Student: A tyrosine sits midway along an exposed strand of our target, the ubiquitin-like domain-containing protein from Serpula lacrymans var. lacrymans. The target sequence is: MSADYPDDDKRRKIQLKVVFQGRTLYFSTKRTSSLRRLIDAAADRLGIDRDAVRFQYNGITLRGDERETPQELDMEEDDEIDVHIEQIGGYGPCDNIDARRANAATGLLH

The starting design, a 94-residue minibinder, is: SNPLEKLIKAFKYFSKDDLKEALRLAEEAKGKGGSEKYIEKLAKAIAKLTAKNAPEEYDVASVDLQQVISMLNQLSKEEWEEMIKAIKELIKQQ

How do they meet?

Tutor: That tyrosine, the target's Y26, lies against the binder's third helix. Binder residues 61 to 65, mostly a short strand, pair through their backbone with target T24, Y26 and S28. Every structure and outcome here comes from a computer prediction of the interface, with nothing measured in a lab.

Student: Changes are always in the binder, then. What about V60L/A61V? V60, in the loop before the strand, rests on target F27 and R37, and A61 pairs with S28.

Tutor: Predicted binding is about the same, so the parent sequence, our best so far, stays. L60 also reaches target L38, A105 and T106, but losses elsewhere, including a hydrogen bond to R45, may offset that.

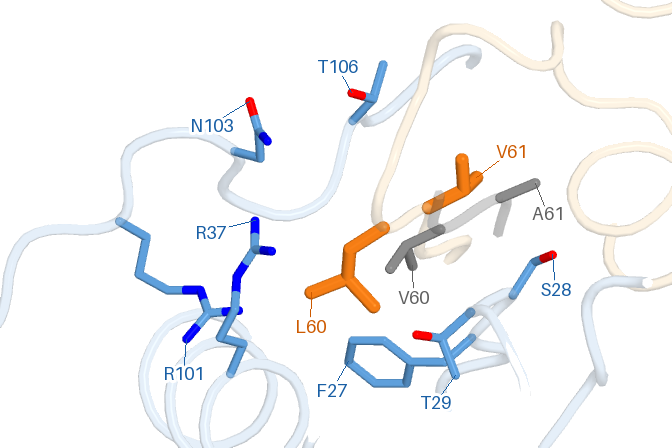
V60L/A61V near target F27, S28 and R37, with old side chains gray, new ones orange and target residues blue. Dashes in these pictures mark polar contacts in a single prediction; the text goes by what most predictions agree on, which may be fewer bonds.

Student: And Y58Q/D59Y/L65Q? Y58 grazes target K13, D59 forms a salt bridge with R37, and L65, in the fourth helix, lies against T24 and Y26.

Tutor: Predicted binding is much weaker, with no reliable placement of the binder. Losing a charge pair and a nonpolar contact could both matter.

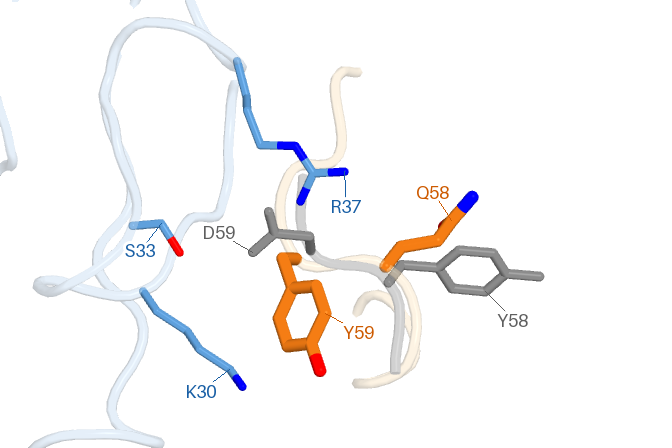
D59Y and Y58Q near target K30, S33 and R37.

Student: What does T50E do? T50, in the third helix, has no consistent target contact.

Tutor: It weakens predicted binding. E50 makes no consistent contact either, so the contacts leave this unexplained.

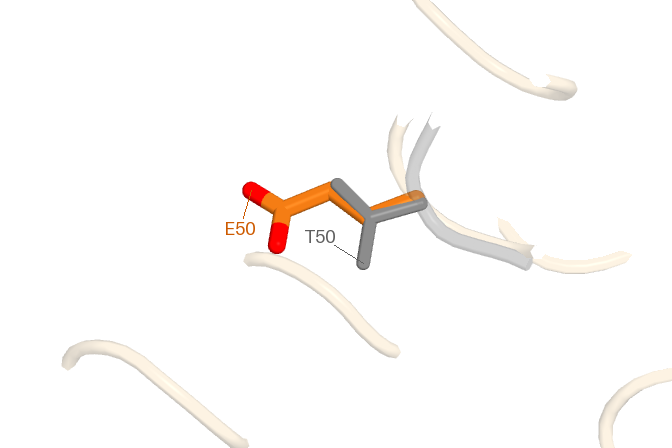
T50E, with no target residue close enough to draw.

Student: In K52F/D59T/V63F, K52 brushes target Q15, D59 has its bridge to R37, and V63 pairs with the backbone of Y26.

Tutor: That mutant has much weaker predicted binding and no trustworthy pose. A phenyl ring may crowd the paired strands, though the other changes could contribute.

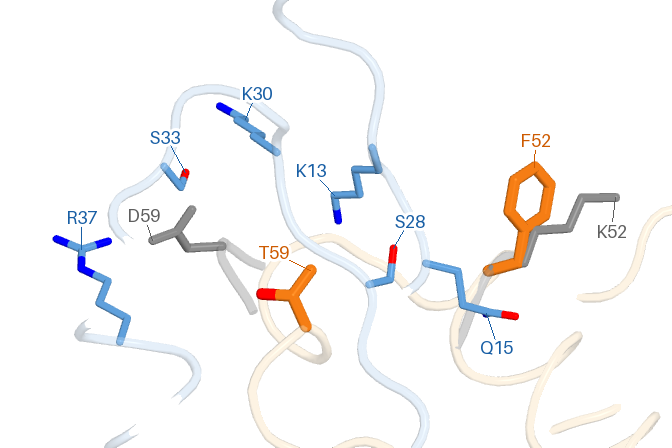
D59T and K52F, laid onto the parent's pose, near target Q15, K30 and R37.

Student: How about D59E/V63L, at those same partners of target R37 and Y26?

Tutor: Although both changes keep their chemical class, predicted binding is far weaker, and the pose is uncertain. Valine's branching suits strands better than leucine's, which may matter, as may glutamate's extra length.

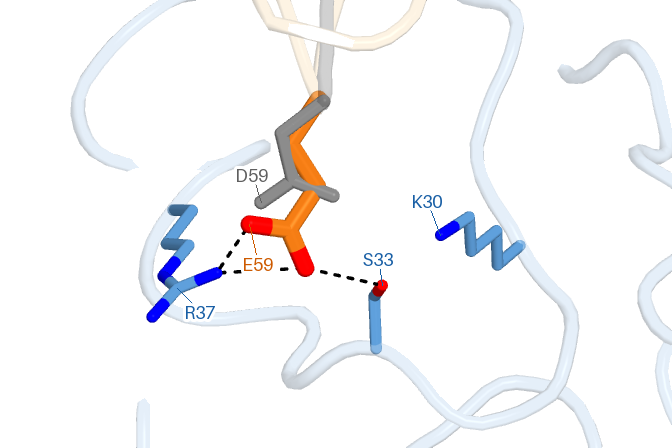
D59E near target K30, S33 and R37.

Student: Next is K44E/S62Q. K44, in the third helix, hardly reaches target Y26. S62 touches F27 and hydrogen-bonds to R45.

Tutor: Predicted binding is stronger, and this becomes the parent sequence. E44 hydrogen-bonds to Y26 and rests against it, Q62 lies along F27 and R45, and binder D64 gains a salt bridge with R45. A carboxylate suits a tyrosine hydroxyl, and glutamine covers more surface than serine, so either change could be helping.

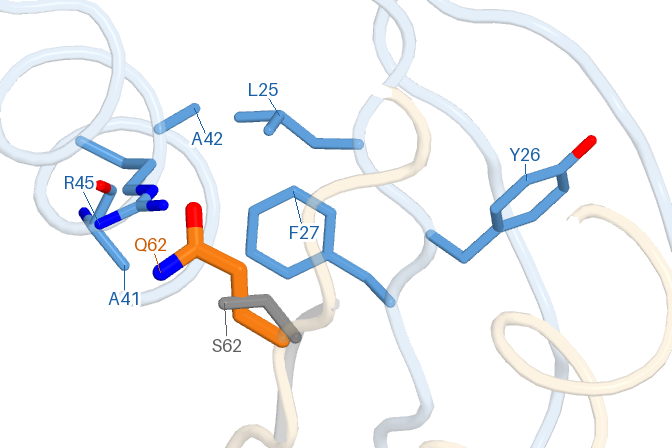
S62Q near target Y26, F27, A41 and R45.

Student: What about E44V/K48Y/V60D? E44 and K48 both touch target Y26, K48 also bonds to Q15, and V60 sits against F27, R37 and L38.

Tutor: Much weaker predicted binding follows, without a dependable pose. Valine cannot keep E44's hydrogen bond, and aspartate puts charge beside nonpolar F27 and L38. Both are plausible costs.

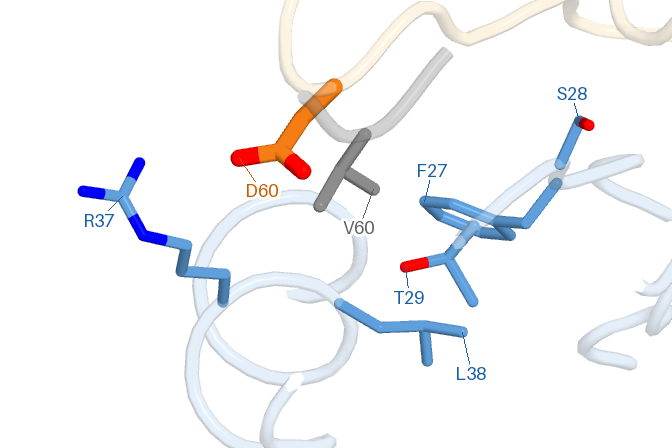
V60D, laid onto the parent's pose, near target F27, R37 and L38.

Student: And A51P/D64N? A51, in the third helix, skims target Q15, Y26, F27 and S28. D64, ending the strand, bridges R23 and R45.

Tutor: Predicted binding is far weaker, and the binder finds no clear position. Proline tends to break helices, while asparagine lacks the charge that pairs with the arginines.

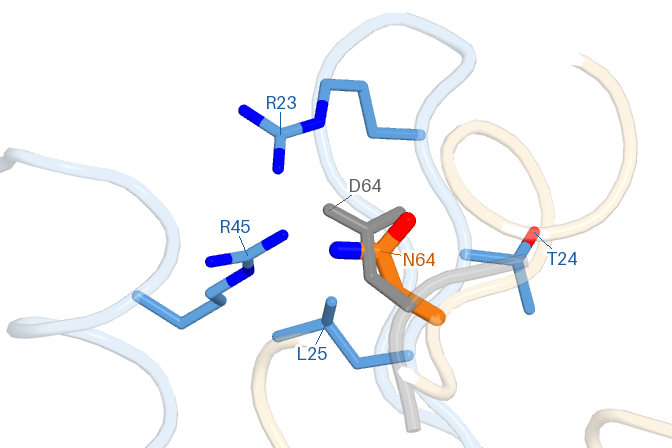
D64N, laid onto the parent's pose, near target R23, L25 and R45.

Student: E44Q/V63L changes two partners of target Y26, one bonded through its side chain and one through its backbone.

Tutor: It is much weaker in predicted binding, with no convincing pose. V63L has now appeared in two such mutants, which casts suspicion on it, but never alone.

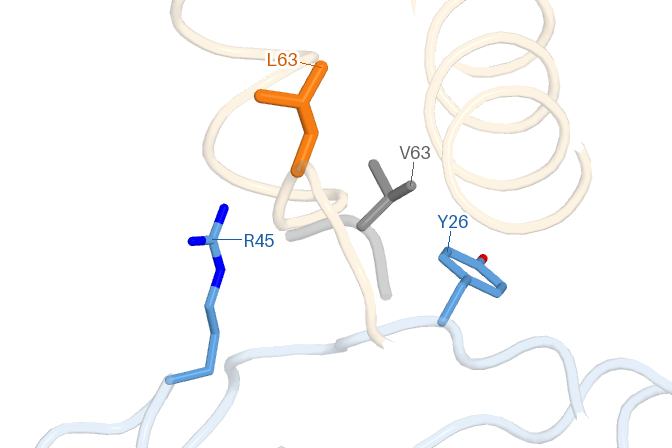
V63L near target Y26 and R45.

Student: What of E44F/Y58L/D64F? E44 bonds to target Y26, Y58 grazes K13, and D64 pairs with R23 and R45.

Tutor: The prediction is for far weaker binding, and no pose is reliable. Neither phenylalanine can replace the polar bonds of an acid, a likely cost.

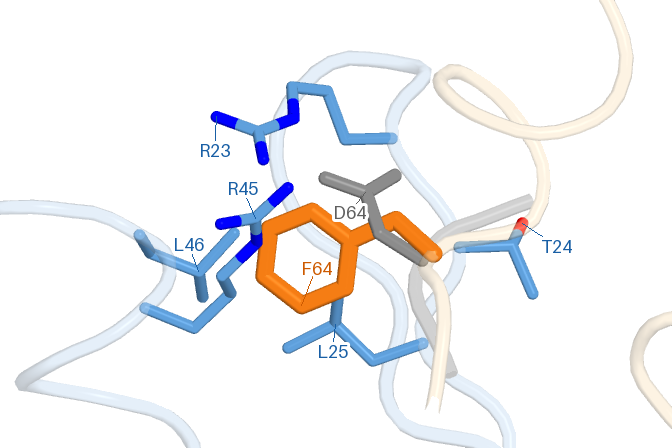
D64F, laid onto the parent's pose, near target R23, L25 and R45.

Student: E44Y/A54R/D64E alters those same two acids, plus A54, a loop residue just touching target K13.

Tutor: Predicted binding is again much weaker, with the placement unresolved. Keeping a negative charge at 64 isn't enough here. Its reach may matter, or the trouble may lie with the bulky tyrosine or an arginine near K13.

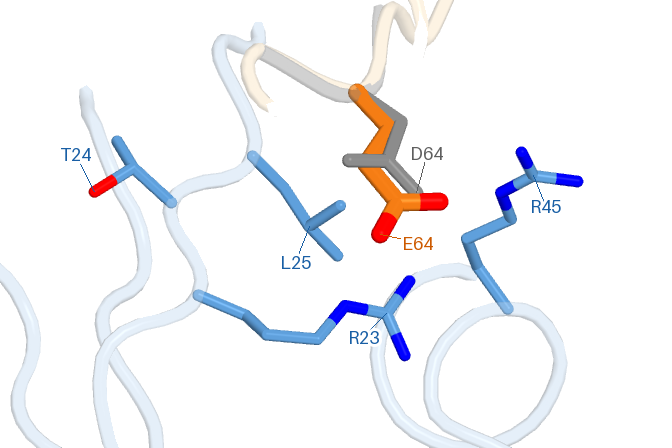
D64E, laid onto the parent's pose, near target R23, L25 and R45.

Student: And A51E/D64Q, replacing the alanine near target Y26 and F27 and the aspartate between the arginines?

Tutor: This gives far weaker predicted binding and no credible pose. It adds charge beside aromatic residues and removes it beside basic ones, and either might be unfavorable.

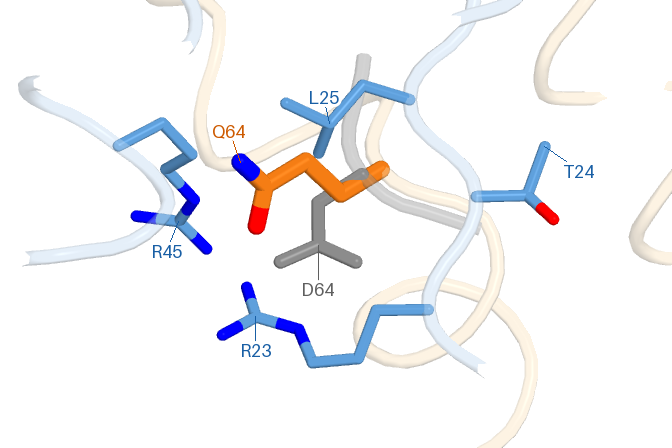
D64Q, laid onto the parent's pose, near target R23, L25 and R45.

Student: What about A51L alone? The alanine only skims target Q15, Y26, F27 and S28.

Tutor: Predicted binding grows stronger, giving a new parent sequence. L51 sits snugly against those same residues. Leucine suits a helix and probably fills space that alanine leaves empty. As a lone change, it earns the credit.

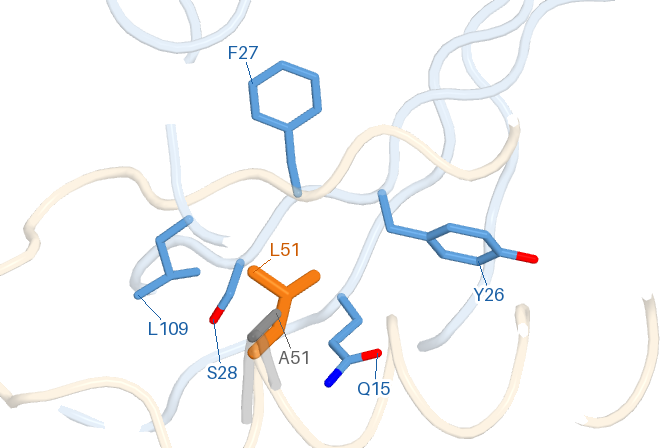
A51L, with the old binder laid onto the new pose, near target Q15, Y26, F27 and S28.

Student: Then I46G/L51F? I46, also in the third helix, brushes target L108, and L51 has the contacts you just described.

Tutor: Predicted binding becomes much weaker, and the pose is doubtful. Phenylalanine may overfill the space, or glycine may destabilize the helix.

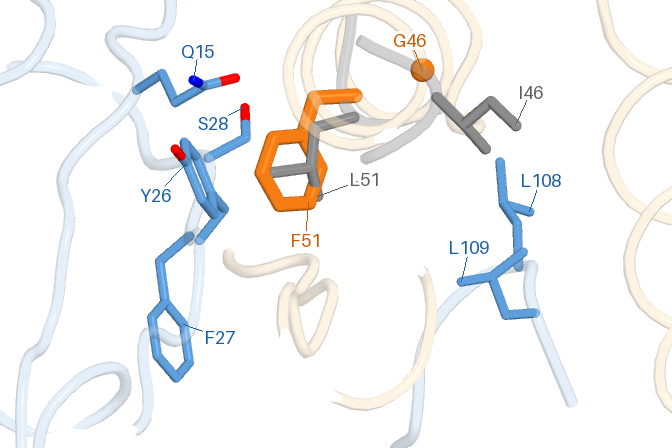
L51F and I46G near target Y26, F27, L108 and L109.

Student: Consider Y58R/L65M. In this parent, Y58 has a backbone bond to target K13, bonds to N103 and touches L109. L65 lies on T24 and Y26.

Tutor: Here predicted binding is weaker. M65 keeps leucine's contacts, but R58 retains only the K13 bond, and binder Q62 loses its backbone bond to target H110. Looser contact with the target's C-terminal end may be responsible, though methionine could also fit less well.

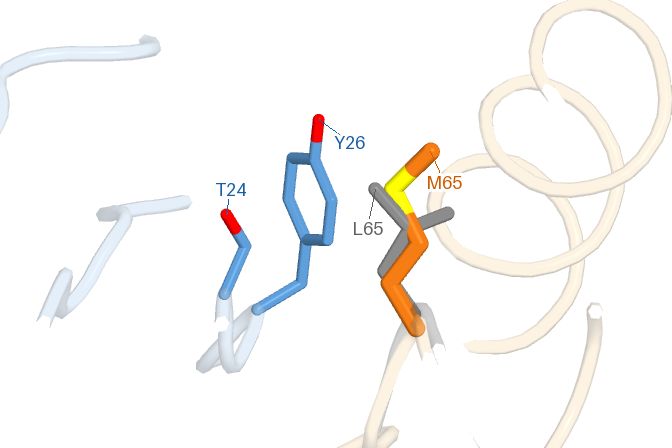
L65M near target T24 and Y26.

Student: How does E44M/V60W/L65H fare? E44 bonds to target Y26, V60 touches F27, R37 and L38, and L65 touches T24 and Y26.

Tutor: Its predicted binding is much weaker. M44 still touches Y26 but loses the hydrogen bond. W60 trades L38 for T29 and A41, suggesting it is too large to sit as valine does. H65 keeps leucine's partners but is more polar. Any of these could contribute.

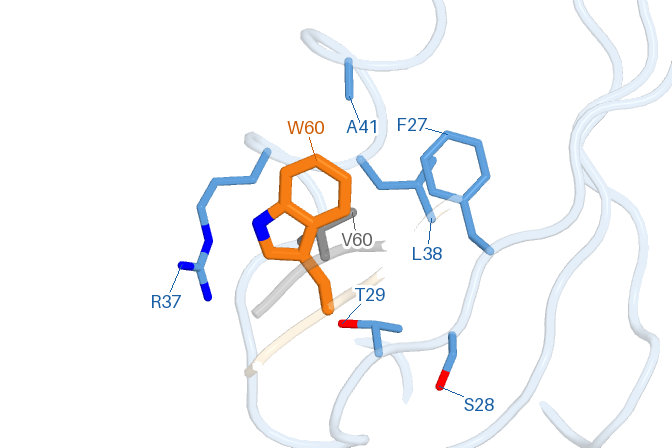
V60W near target F27, T29, L38 and A41.

Student: And Q62E? Q62 rests on target F27, R45 and H110, with a backbone bond to H110.

Tutor: Weaker binding is predicted. E62 gains a salt bridge with R45, but binder D64 and Q67 lose their bonds to that arginine, and the H110 contact goes. The new acid seems to compete for a partner already in use.

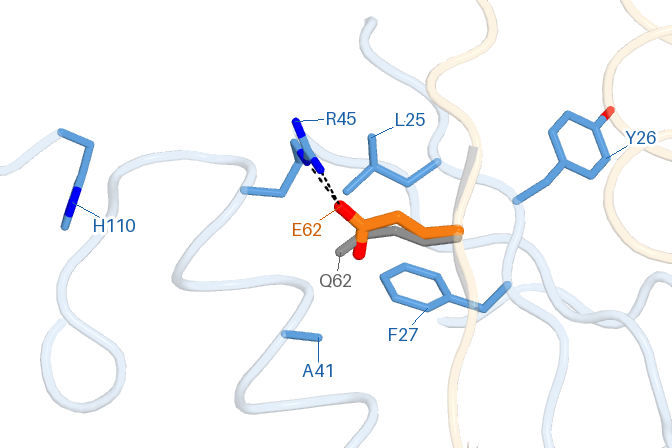
Q62E near target F27, R45 and H110.

Student: What about V60L/A61V/Q62M? V60 touches target F27, R37 and L38, A61 pairs with S28, and Q62 lies on F27, R45 and H110.

Tutor: Predicted binding is stronger, so this becomes the parent sequence. L60 and V61 keep their predecessors' partners, and M62 lies on F27 and R45, though some contacts with the target's C-terminal end disappear. More nonpolar surface around F27 probably helps, and valine suits a strand. V60L/A61V made little difference earlier, which hints at methionine, but that was in a different parent.

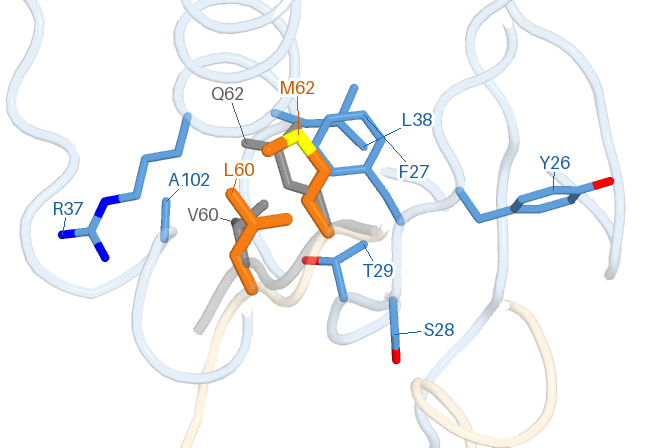
Q62M and V60L near target F27, R37 and L38.

Student: And A10P/E56F/Y58W? A10, in the first helix, touches target L109. In the loop, E56 grazes K13 and Y58 bonds to it through the backbone.

Tutor: Predicted binding is essentially unchanged, and the parent stays. F56 gains contact with K13 and W58 keeps its bond, while P10 loses L109 and binder E44 no longer lies against Y26. Gains and losses may cancel.

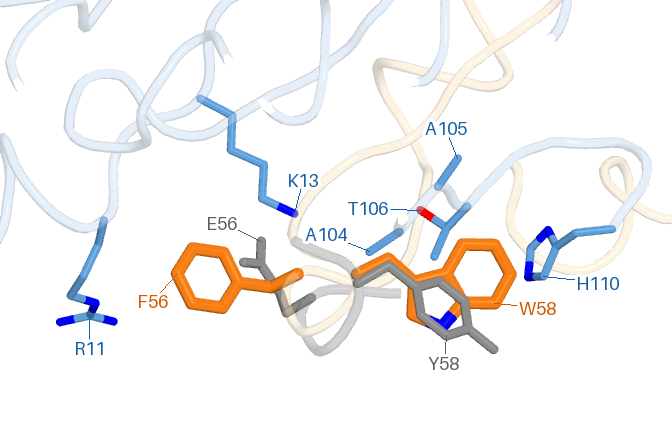
Y58W and E56F near target R11, K13 and H110.

Student: Which design is best overall?

Tutor: The one carrying K44E/A51L/V60L/A61V/S62M. Its predicted binding is much stronger than the starting design's, and its interface is confidently modelled. Its sequence is: SNPLEKLIKAFKYFSKDDLKEALRLAEEAKGKGGSEKYIEKLAEAIAKLTLKNAPEEYDLVMVDLQQVISMLNQLSKEEWEEMIKAIKELIKQQ

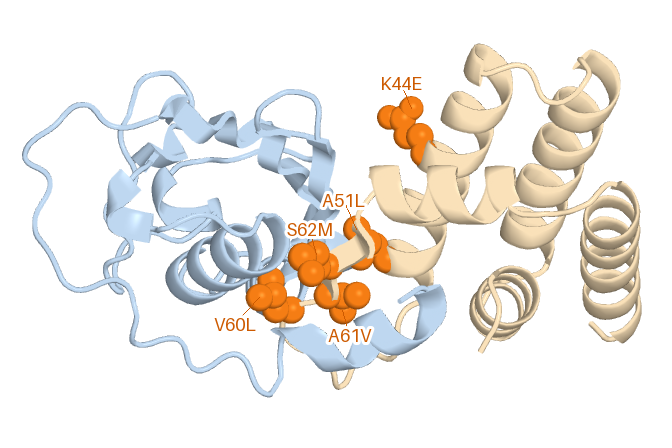
The final complex, with the target pale blue, the binder pale orange and side chains that differ from the start as orange spheres.

Student: So what does this target want from a binder?

Tutor: The predictions favor backbone pairing from binder positions 61, 63 and 65 to target S28, Y26 and T24, surrounded by medium-sized nonpolar side chains. Leucine at 51, against Y26 and F27, has the clearest support. Leucine at 60 and methionine at 62 cover F27, valines at 61 and 63 suit the strand, and leucine at 65 rests on Y26. Around these, the predictions favor glutamate at 44 bonding to Y26, lysine at 48 near target D78, and aspartate at 64 between R23 and R45.

They disfavor glutamate at 50, and at 62, where it appears to compete for R45. Large rings at 51, 60 or 63, proline or glycine in the third helix, and replacements for D59, V63 or D64 also look best avoided, although each accompanies much weaker predicted binding only alongside other changes.